# Fitting a nanobody to a DUF2750 domain-containing protein

A tryptophan on a helix marks this site on the target, a DUF2750 domain-containing protein, with leucines, aspartates and a loop nearby. All structures and binding effects described here were computed, and none was measured.

Target sequence: MFINKEQSAEQAELFLETVLETGAVYGLSKFEQSGWTNCPSNQEESDVLLFFSSKSAAKALQTKEWADYHLIRLDLDLFMDGWLPNMIDDGLYCGLDWGPELVGLELDPENVLADLEGSHDSGAS

Starting nanobody: EVQLVESGGGLVQTGDSLRLSCAASGSDISDYFVAWFRQAPGKQRELVARVNSKGDTHYADFAKVRFTISRDTAKQTVYLQMSSLRPEDTAVYYCAVFDYGADYWGQGTQVTVSS

In silico complex, binder last:
């Protein structure tokens, strides 16, 4: 199976648009340190943390090894001011709205934050 | 499960100094990112300062001269030293911990700076 880079980029853009409208970011977690759903990065010796624009998108991954994980809602402001800055410091990547196949763009949190800040501050896209 | 309790807030005068404390229990916070946020009435919550597990710090522009974040891992406590306080620093101050499993927040401590 190939990754359709144009479709993956559109999916990431839709994620950003959606969370800016709703003010919420979703994920799955075990409620322990580093318990947020993640995958090994294909780029470096690091991990990709998985974030979702909706409850249903997050629930789609709530199977197999993640069946016991809890659905978590993050406020967008805390995502932008807490999670993304800390991920930048730790060299982690974002996977935005990946499907159950766990295939998608591994995004730099610095770029994700910049895109959110640009739209959030201006009130326009 | 991490529990956070802020303390050290109160009523002070312009120009005073104040030290806020955030005591953590339930796990070792030395591996966590810790931040102070504040929220004034009618305003959005904003970052004041954060410290990562390596001790690197970051400050909002309004804070980087007047405020210092520090961590005492032996006491499981994070501090925010505030000096040269101004009326615009009046807010509820919150401590938060980010462990890549969830966000943990204290209930906040009120700081009021009178002119």
């Amino acid at each position: 199976m190939f990754i359709n880079k144009e479709q993956s980029a559109e999916q990431a853009e839709l994620f950003l648009e959606t969370v800016l409208e709703t003010g919420a970011v979703y994920g799955l977690s075990k409620f322990e340190q580093s318990g947020w759903t993640n995958c090994p990065s294909n780029q470096e010796e690091s991990d990709v943390l998985l974030f979702f624009s909706s409850k249903s998108a997050a629930k789609a991954l709530q199977t197999k090894e993640w069946a016991d994980y809890h659905l978590i809602r993050l406020d967008l402001d805390l995502f932008m001011d807490g999670w993304l800055p800390n991920m930048i410091d730790d060299g982690l990547y974002c996977g935005l709205d990946w499907g159950p196949e766990l295939v998608g763009l591994e995004l730099d949190p610095e770029n994700v934050l910049a895109d959110l800040e640009g739209s959030h501050d201006s009130g326009a896209s | 499960e991490v529990q956070l309790v802020e303390s050290g807030g109160g009523l002070v005068q312009t120009g005073d100094s104040l030290r806020l404390s955030c005591a953590a229990s339930g796990s070792d916070i030395s591996d966590y990112f810790v931040a102070w946020f504040r929220q004034a009435p009618g305003k959005q919550r904003e970052l004041v300062a954060r410290v990562n597990s390596k001790g690197d710090t970051h400050y909002a522009d309004f804070a980087k001269v007047r405020f210092t974040i520090s961590r005492d891992t032996a006491k499981q406590t994070v501090y925010l030293q505030m000096s040269s306080l101004r009326p615009e620093d009046t807010a509820v101050y919150y401590c938060a911990v980010f462990d890549y499993g969830a966000d943990y927040w204290g209930q906040g401590t009120q700081v009021t700076v009178s002119s």

Numbering runs sequentially along each chain, with no antibody scheme. In the starting model, the binder's CDR3 met target W83 through F98, Y100 and D103. Binder F33 in CDR1 lay against target N86, D89 and D90, while framework residues F37 and W105 covered target L78. Every substitution below was made in the binder, on the running best of the moment.

## CDR3 around the tryptophan

The G101->E/D103->E variant was predicted to bind far less avidly than the starting design. In CDR3, the backbone of G101 had hydrogen-bonded to target S29, and D103 to target W83. The variant could not be placed reliably, but extra negative charge plausibly suited this acidic surface poorly.

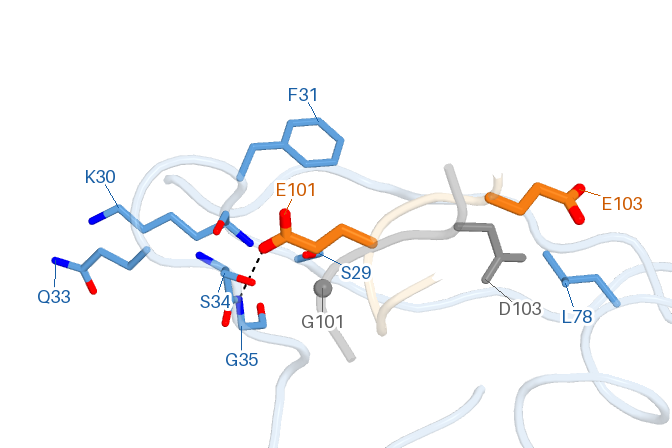
G101->E/D103->E, with old side chains in gray, new ones in orange, and target residues including S29, F31 and Q33 in blue. These views use one predicted model apiece and draw its polar contacts as dashes; only those that persist from model to model count as bonds in the text.

Judged against the running best, Y100->E/D103->F conferred greatly diminished predicted binding. Y100 had nestled among target L49, W83, M87 and L92 and hydrogen-bonded to target D90. No dependable model emerged. A glutamate near that aspartate could be repelled, but phenylalanine also cannot make D103's side-chain hydrogen bond, so neither change could be singled out.

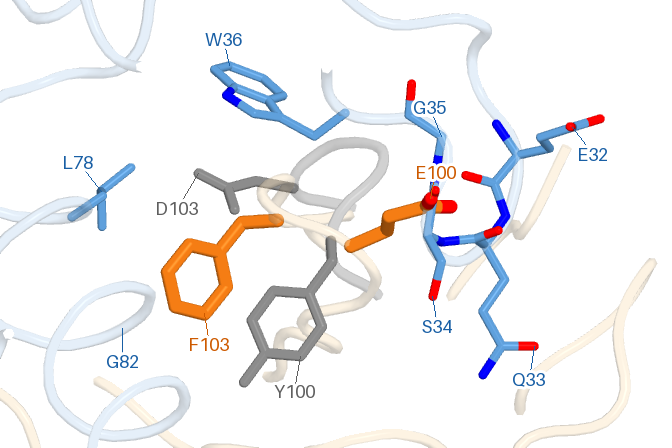
Y100->E/D103->F laid onto the earlier pose, near target Q33, G35, W36 and L78.

## The helix facing CDR1 and CDR2

R50->E is worth a look, because it severely impaired computed binding. This CDR2 arginine had rested against target P85, with target D81 and D89 nearby. The new arrangement was uncertain, though charge repulsion is a reasonable inference.

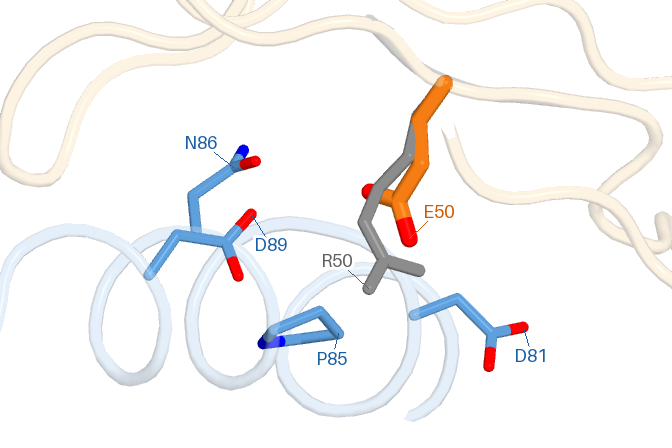
R50->E laid onto the earlier pose, beside target D81, P85, N86 and D89.

Following F33->I/Y104->N, the modelled complex showed badly impaired binding and no trustworthy geometry. The F33 ring had covered target N86, D89 and D90, whereas Y104 in CDR3 only grazed target F31. Losing either aromatic could have mattered, and this variant did not separate them.

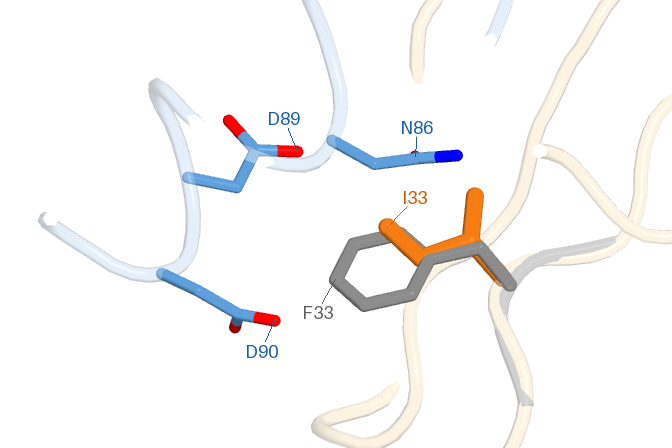
F33->I laid onto the earlier pose, facing target N86, D89 and D90.

## The CDR3 tip

With Y100->R, the binder was expected to bind more tightly, and this became the running best. The arginine gave up tyrosine's contacts with target L49, W83 and M87, stayed against D90 and L92, and formed a salt bridge with target D47. The binder shifted, bringing its CDR2 residues N52 and S53 onto target D89. Better charge matching probably outweighed the lost packing.

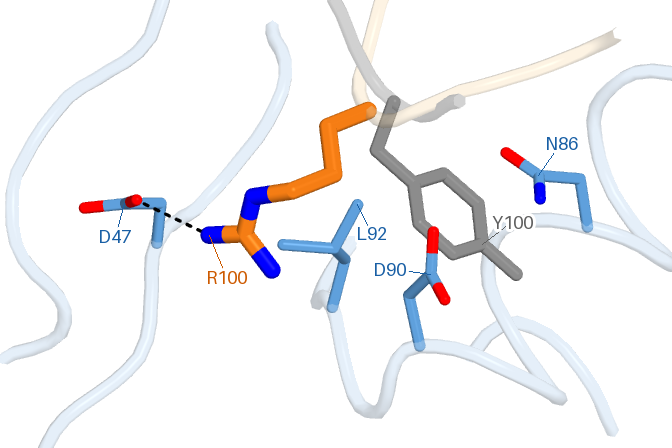
Y100->R with target D47, N86, D90 and L92, the old binder laid onto the new pose.

What G101->F produced was essentially unaltered predicted binding, so it was set aside. Glycine had offered only a backbone hydrogen bond to target W36. Phenylalanine kept it, added one to target G35 and reached target N38, D47 and L49. However, binder F98 and R100 lost their backbone bonds to target N86, perhaps cancelling the gain.

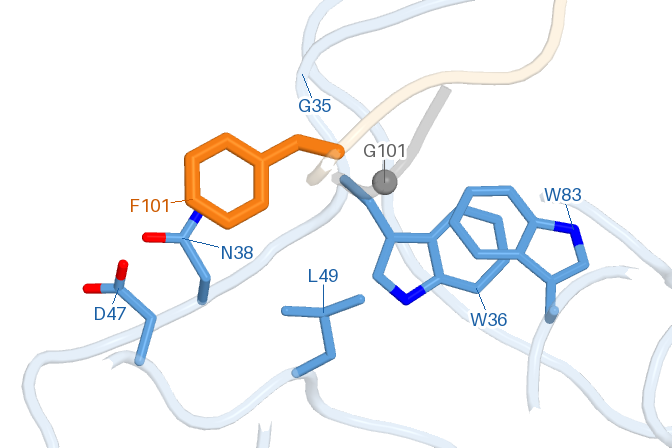
G101->F among target G35, W36, N38, D47 and L49.

## CDR1 and the flank of CDR3

The F33->H variant was predicted to bind much less avidly than the running best. Histidine still touched target P85 and N86 but no longer D89, and binder G101 lost its backbone bond to target W36. The smaller, more polar ring apparently found nothing to compensate in this setting.

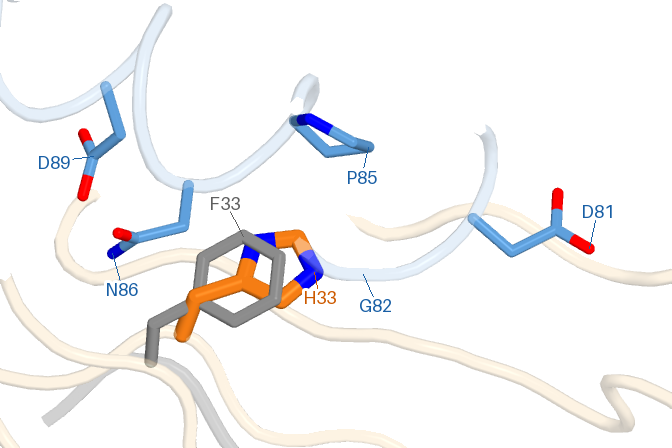
F33->H beside target P85, N86 and D89.

Against the same running best, F33->H/A102->S conferred sharply diminished computed binding. H33 now hydrogen-bonded to target D89, and S102 in CDR3 sat against target S34 as alanine had. These contacts did not explain the loss.

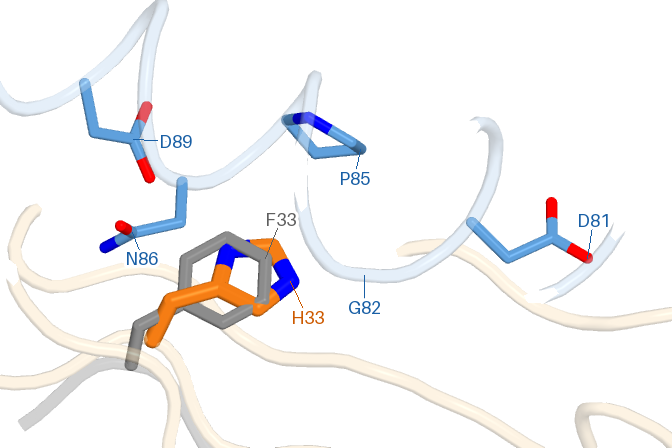
F33->H in the double variant, with target G82, P85, N86 and D89.

D103->L deserves a look, because it heavily impaired predicted binding. The aspartate had touched target W83 and paired its backbone with target Q33. Leucine contacted target W36 and W83, but the binder adopted a different pose without that pairing. The loop may have been too loosely anchored to accept a hydrophobic side chain in place.

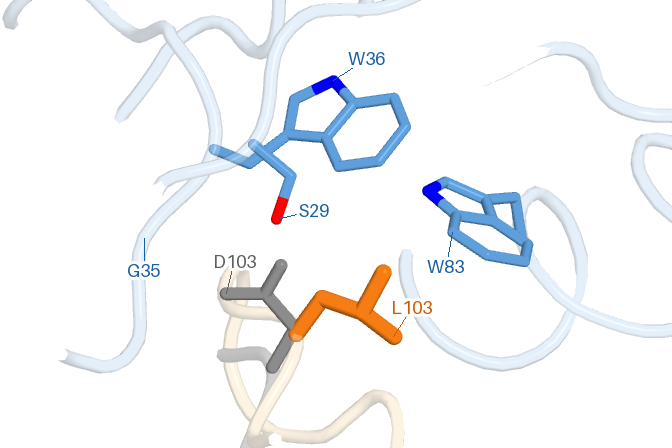
D103->L near target W36 and W83, the old binder laid onto the new pose.

Following G101->F/D103->L, the modelled complex showed improved binding, and both joined R100 in the running best. F101 lay against target N38, D47 and L49, its backbone bonded to target G35 and W36. This time L103 kept the pairing with target Q33 while contacting the hydrophobic target residues L78 and W83. Neither substitution had helped alone, which suggests that F101 held the loop where leucine could be useful.

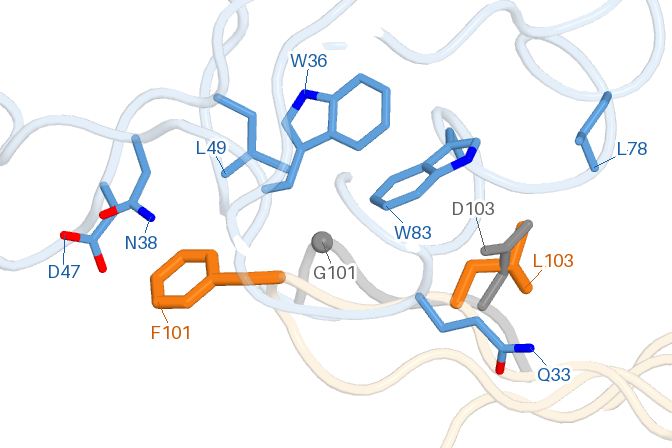
G101->F/D103->L with target Q33, N38, D47, L49, L78 and W83.

## CDR3 along the target's loop and strands

With F101->L/Y104->R, the binder was expected to bind far less tightly. L101 preserved the backbone bonds but lost contact with target D47, and R104 only brushed target Q33 and S34, where tyrosine had rested. Thinner packing at either position could have been responsible.

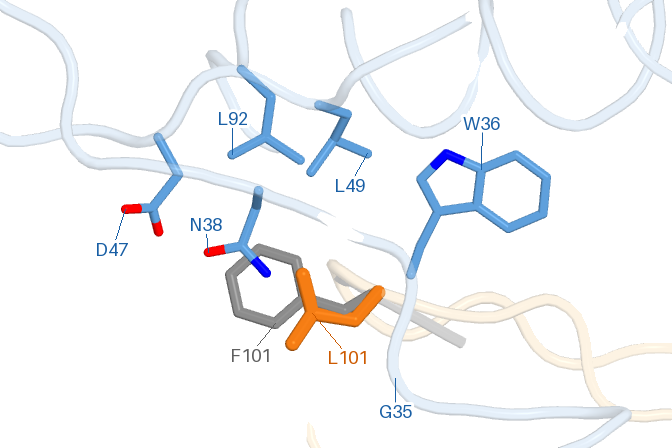
F101->L beside target G35, N38, D47 and L49.

What F101->W/Y104->R produced was much weaker predicted binding, with no reliable placement. Tryptophan may have been too bulky for phenylalanine's spot by target N38, D47 and L49. However, this variant shared Y104->R with the previous one, so that substitution could account for both.

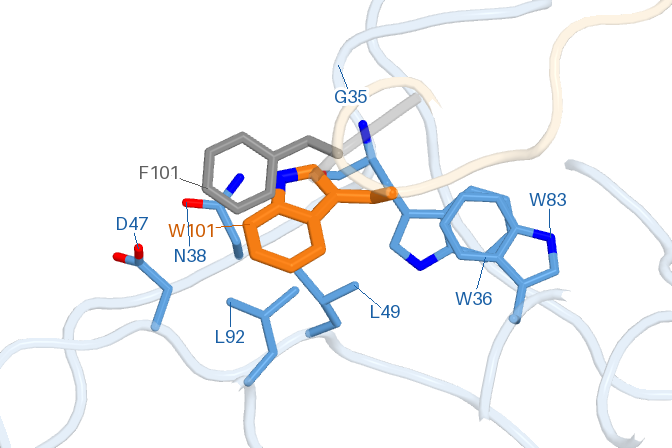
F101->W laid onto the earlier pose, near target N38, D47, L49 and W83.

The A102->S variant was predicted to bind about as well as the running best and was not kept. Serine retained the contact with target S34 and added a hydrogen bond to the backbone of target G35, which may only have repaid the cost of stripping water from the hydroxyl.

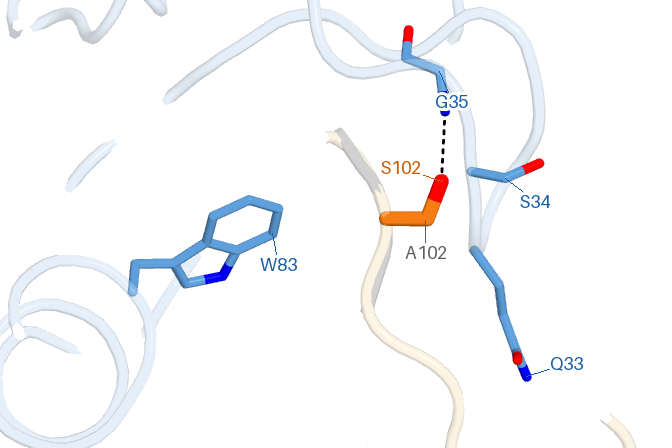
A102->S next to target Q33, S34 and G35.

Relative to the running best, F98->H/R100->N conferred greatly diminished computed binding. F98 had lain against target G82, W83 and N86, and R100 had paired with target D47. No clear pose resulted, but histidine is less hydrophobic and asparagine cannot form a salt bridge, so both were plausible causes.

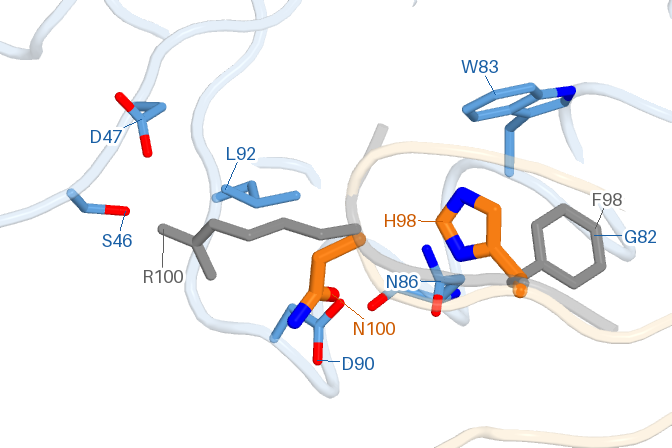
F98->H/R100->N laid onto the earlier pose, with target D47, W83, N86 and L92.

## The CDR2 edge

S53->G is instructive, because it hardly moved predicted binding, and serine stayed. Its hydrogen bonds to target D89 disappeared with glycine, but neighbouring binder N52 gained one to the same aspartate, possibly making up the difference.

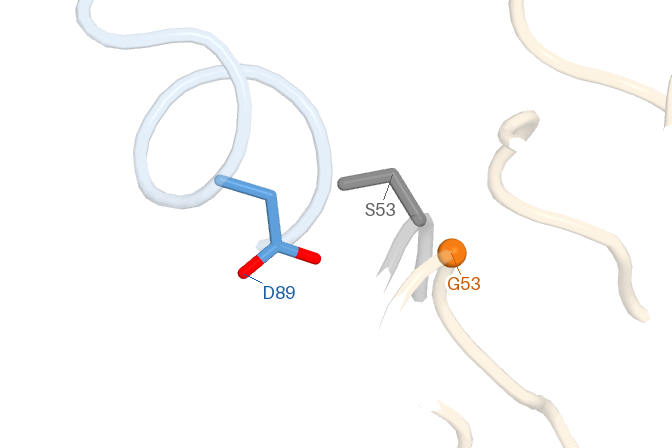
S53->G near target D89.

## CDR3 and CDR1 across the site

Following F101->K/Y104->N, the modelled complex showed strongly impaired binding. K101 formed a salt bridge with target D47 but lost the backbone bonds to target G35 and W36, while N104 kept target S34 and lost Q33. The binder shifted, moving its F33 from target P85 and N86 to L78 and G82. An extra charge pair seemingly could not offset that disruption.

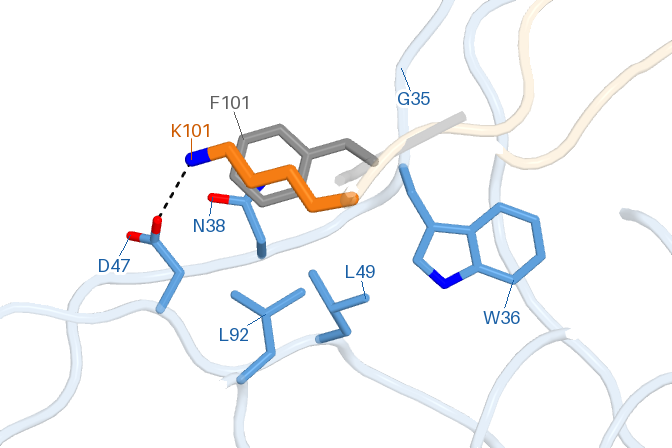
F101->K among target G35, W36, D47 and L49.

With F33->H/A102->S, now on the background carrying F101 and L103, the binder was expected to bind more tightly, and both were kept. H33 left target P85, reached D89 and hydrogen-bonded to D90, while S102 bonded to the backbone of target G35. Binder R50 gained a salt bridge with target D89 as binder S53 let go of it.

Since A102->S alone had been neutral here, histidine appeared to make the difference, at least alongside serine. The same pair had fared very poorly earlier, so the remodelled CDR3 probably helped position it.

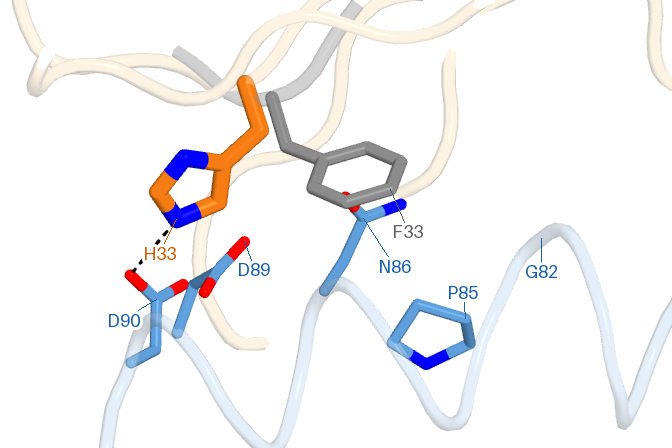
F33->H facing target N86, D89 and D90.

## CDR3 and CDR2 against the helix

What L103->T produced was far weaker predicted binding. Threonine kept the backbone bond to target Q33 but lost leucine's contact with target W83, and the salt bridge from binder R50 to target D89 also went. A short, polar side chain presumably could not cover the tryptophan.

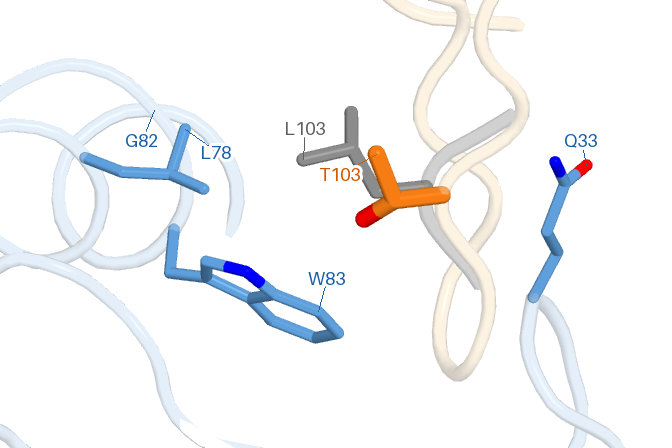
L103->T near target Q33, L78 and W83.

The R50->K variant was predicted to bind less avidly than the running best. Lysine preserved the salt bridge with target D89 but lost arginine's contact with target P85 and hydrogen bond to N86. The broad guanidinium group therefore seemed to supply more than charge.

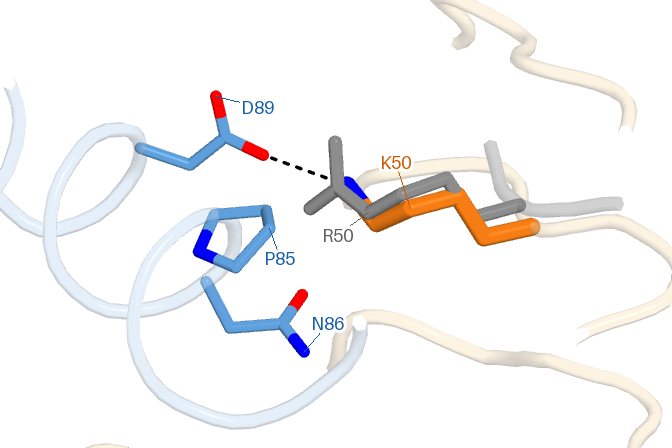
R50->K beside target P85, N86 and D89.

## The whole interface

The overall best design carried F33->H/Y100->R/G101->F/A102->S/D103->L and was predicted to bind far better than the start.

Final nanobody: EVQLVESGGGLVQTGDSLRLSCAASGSDISDYHVAWFRQAPGKQRELVARVNSKGDTHYADFAKVRFTISRDTAKQTVYLQMSSLRPEDTAVYYCAVFDRFSLYWGQGTQVTVSS

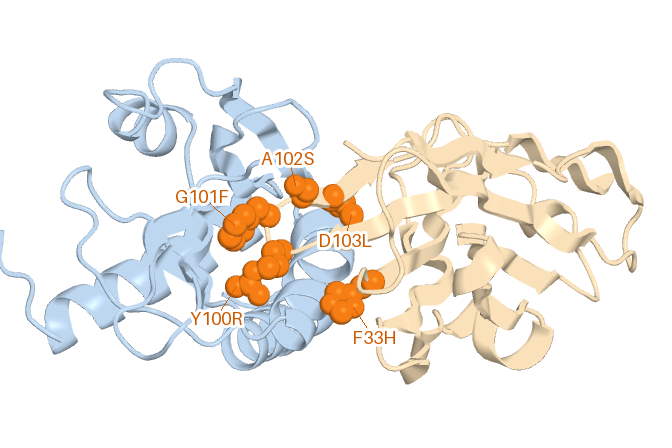
The final complex, with the target in pale blue, the binder in pale orange and the changed side chains as orange spheres.

The predictions favor a CDR3 that pairs its backbone with target Q33, G35 and W36. On that frame, they favor arginine at binder position 100 for target D47, phenylalanine at 101 over target N38 and L49, and leucine at 103 joining binder F98 against target W83. Along the helix, they favor arginine at binder position 50 for target N86 and D89, and histidine at 33 for target D90. Context mattered: L103 helped only with F101, and H33, accompanied by S102, only once both were present.

Binder positions 53 and 102 tolerated the small swaps tried. The predictions argue against glutamate or lysine at 50 and threonine at 103. They also suggest avoiding glutamates in CDR3 and replacements for F98, F101 or Y104, although those changes were only tested in pairs.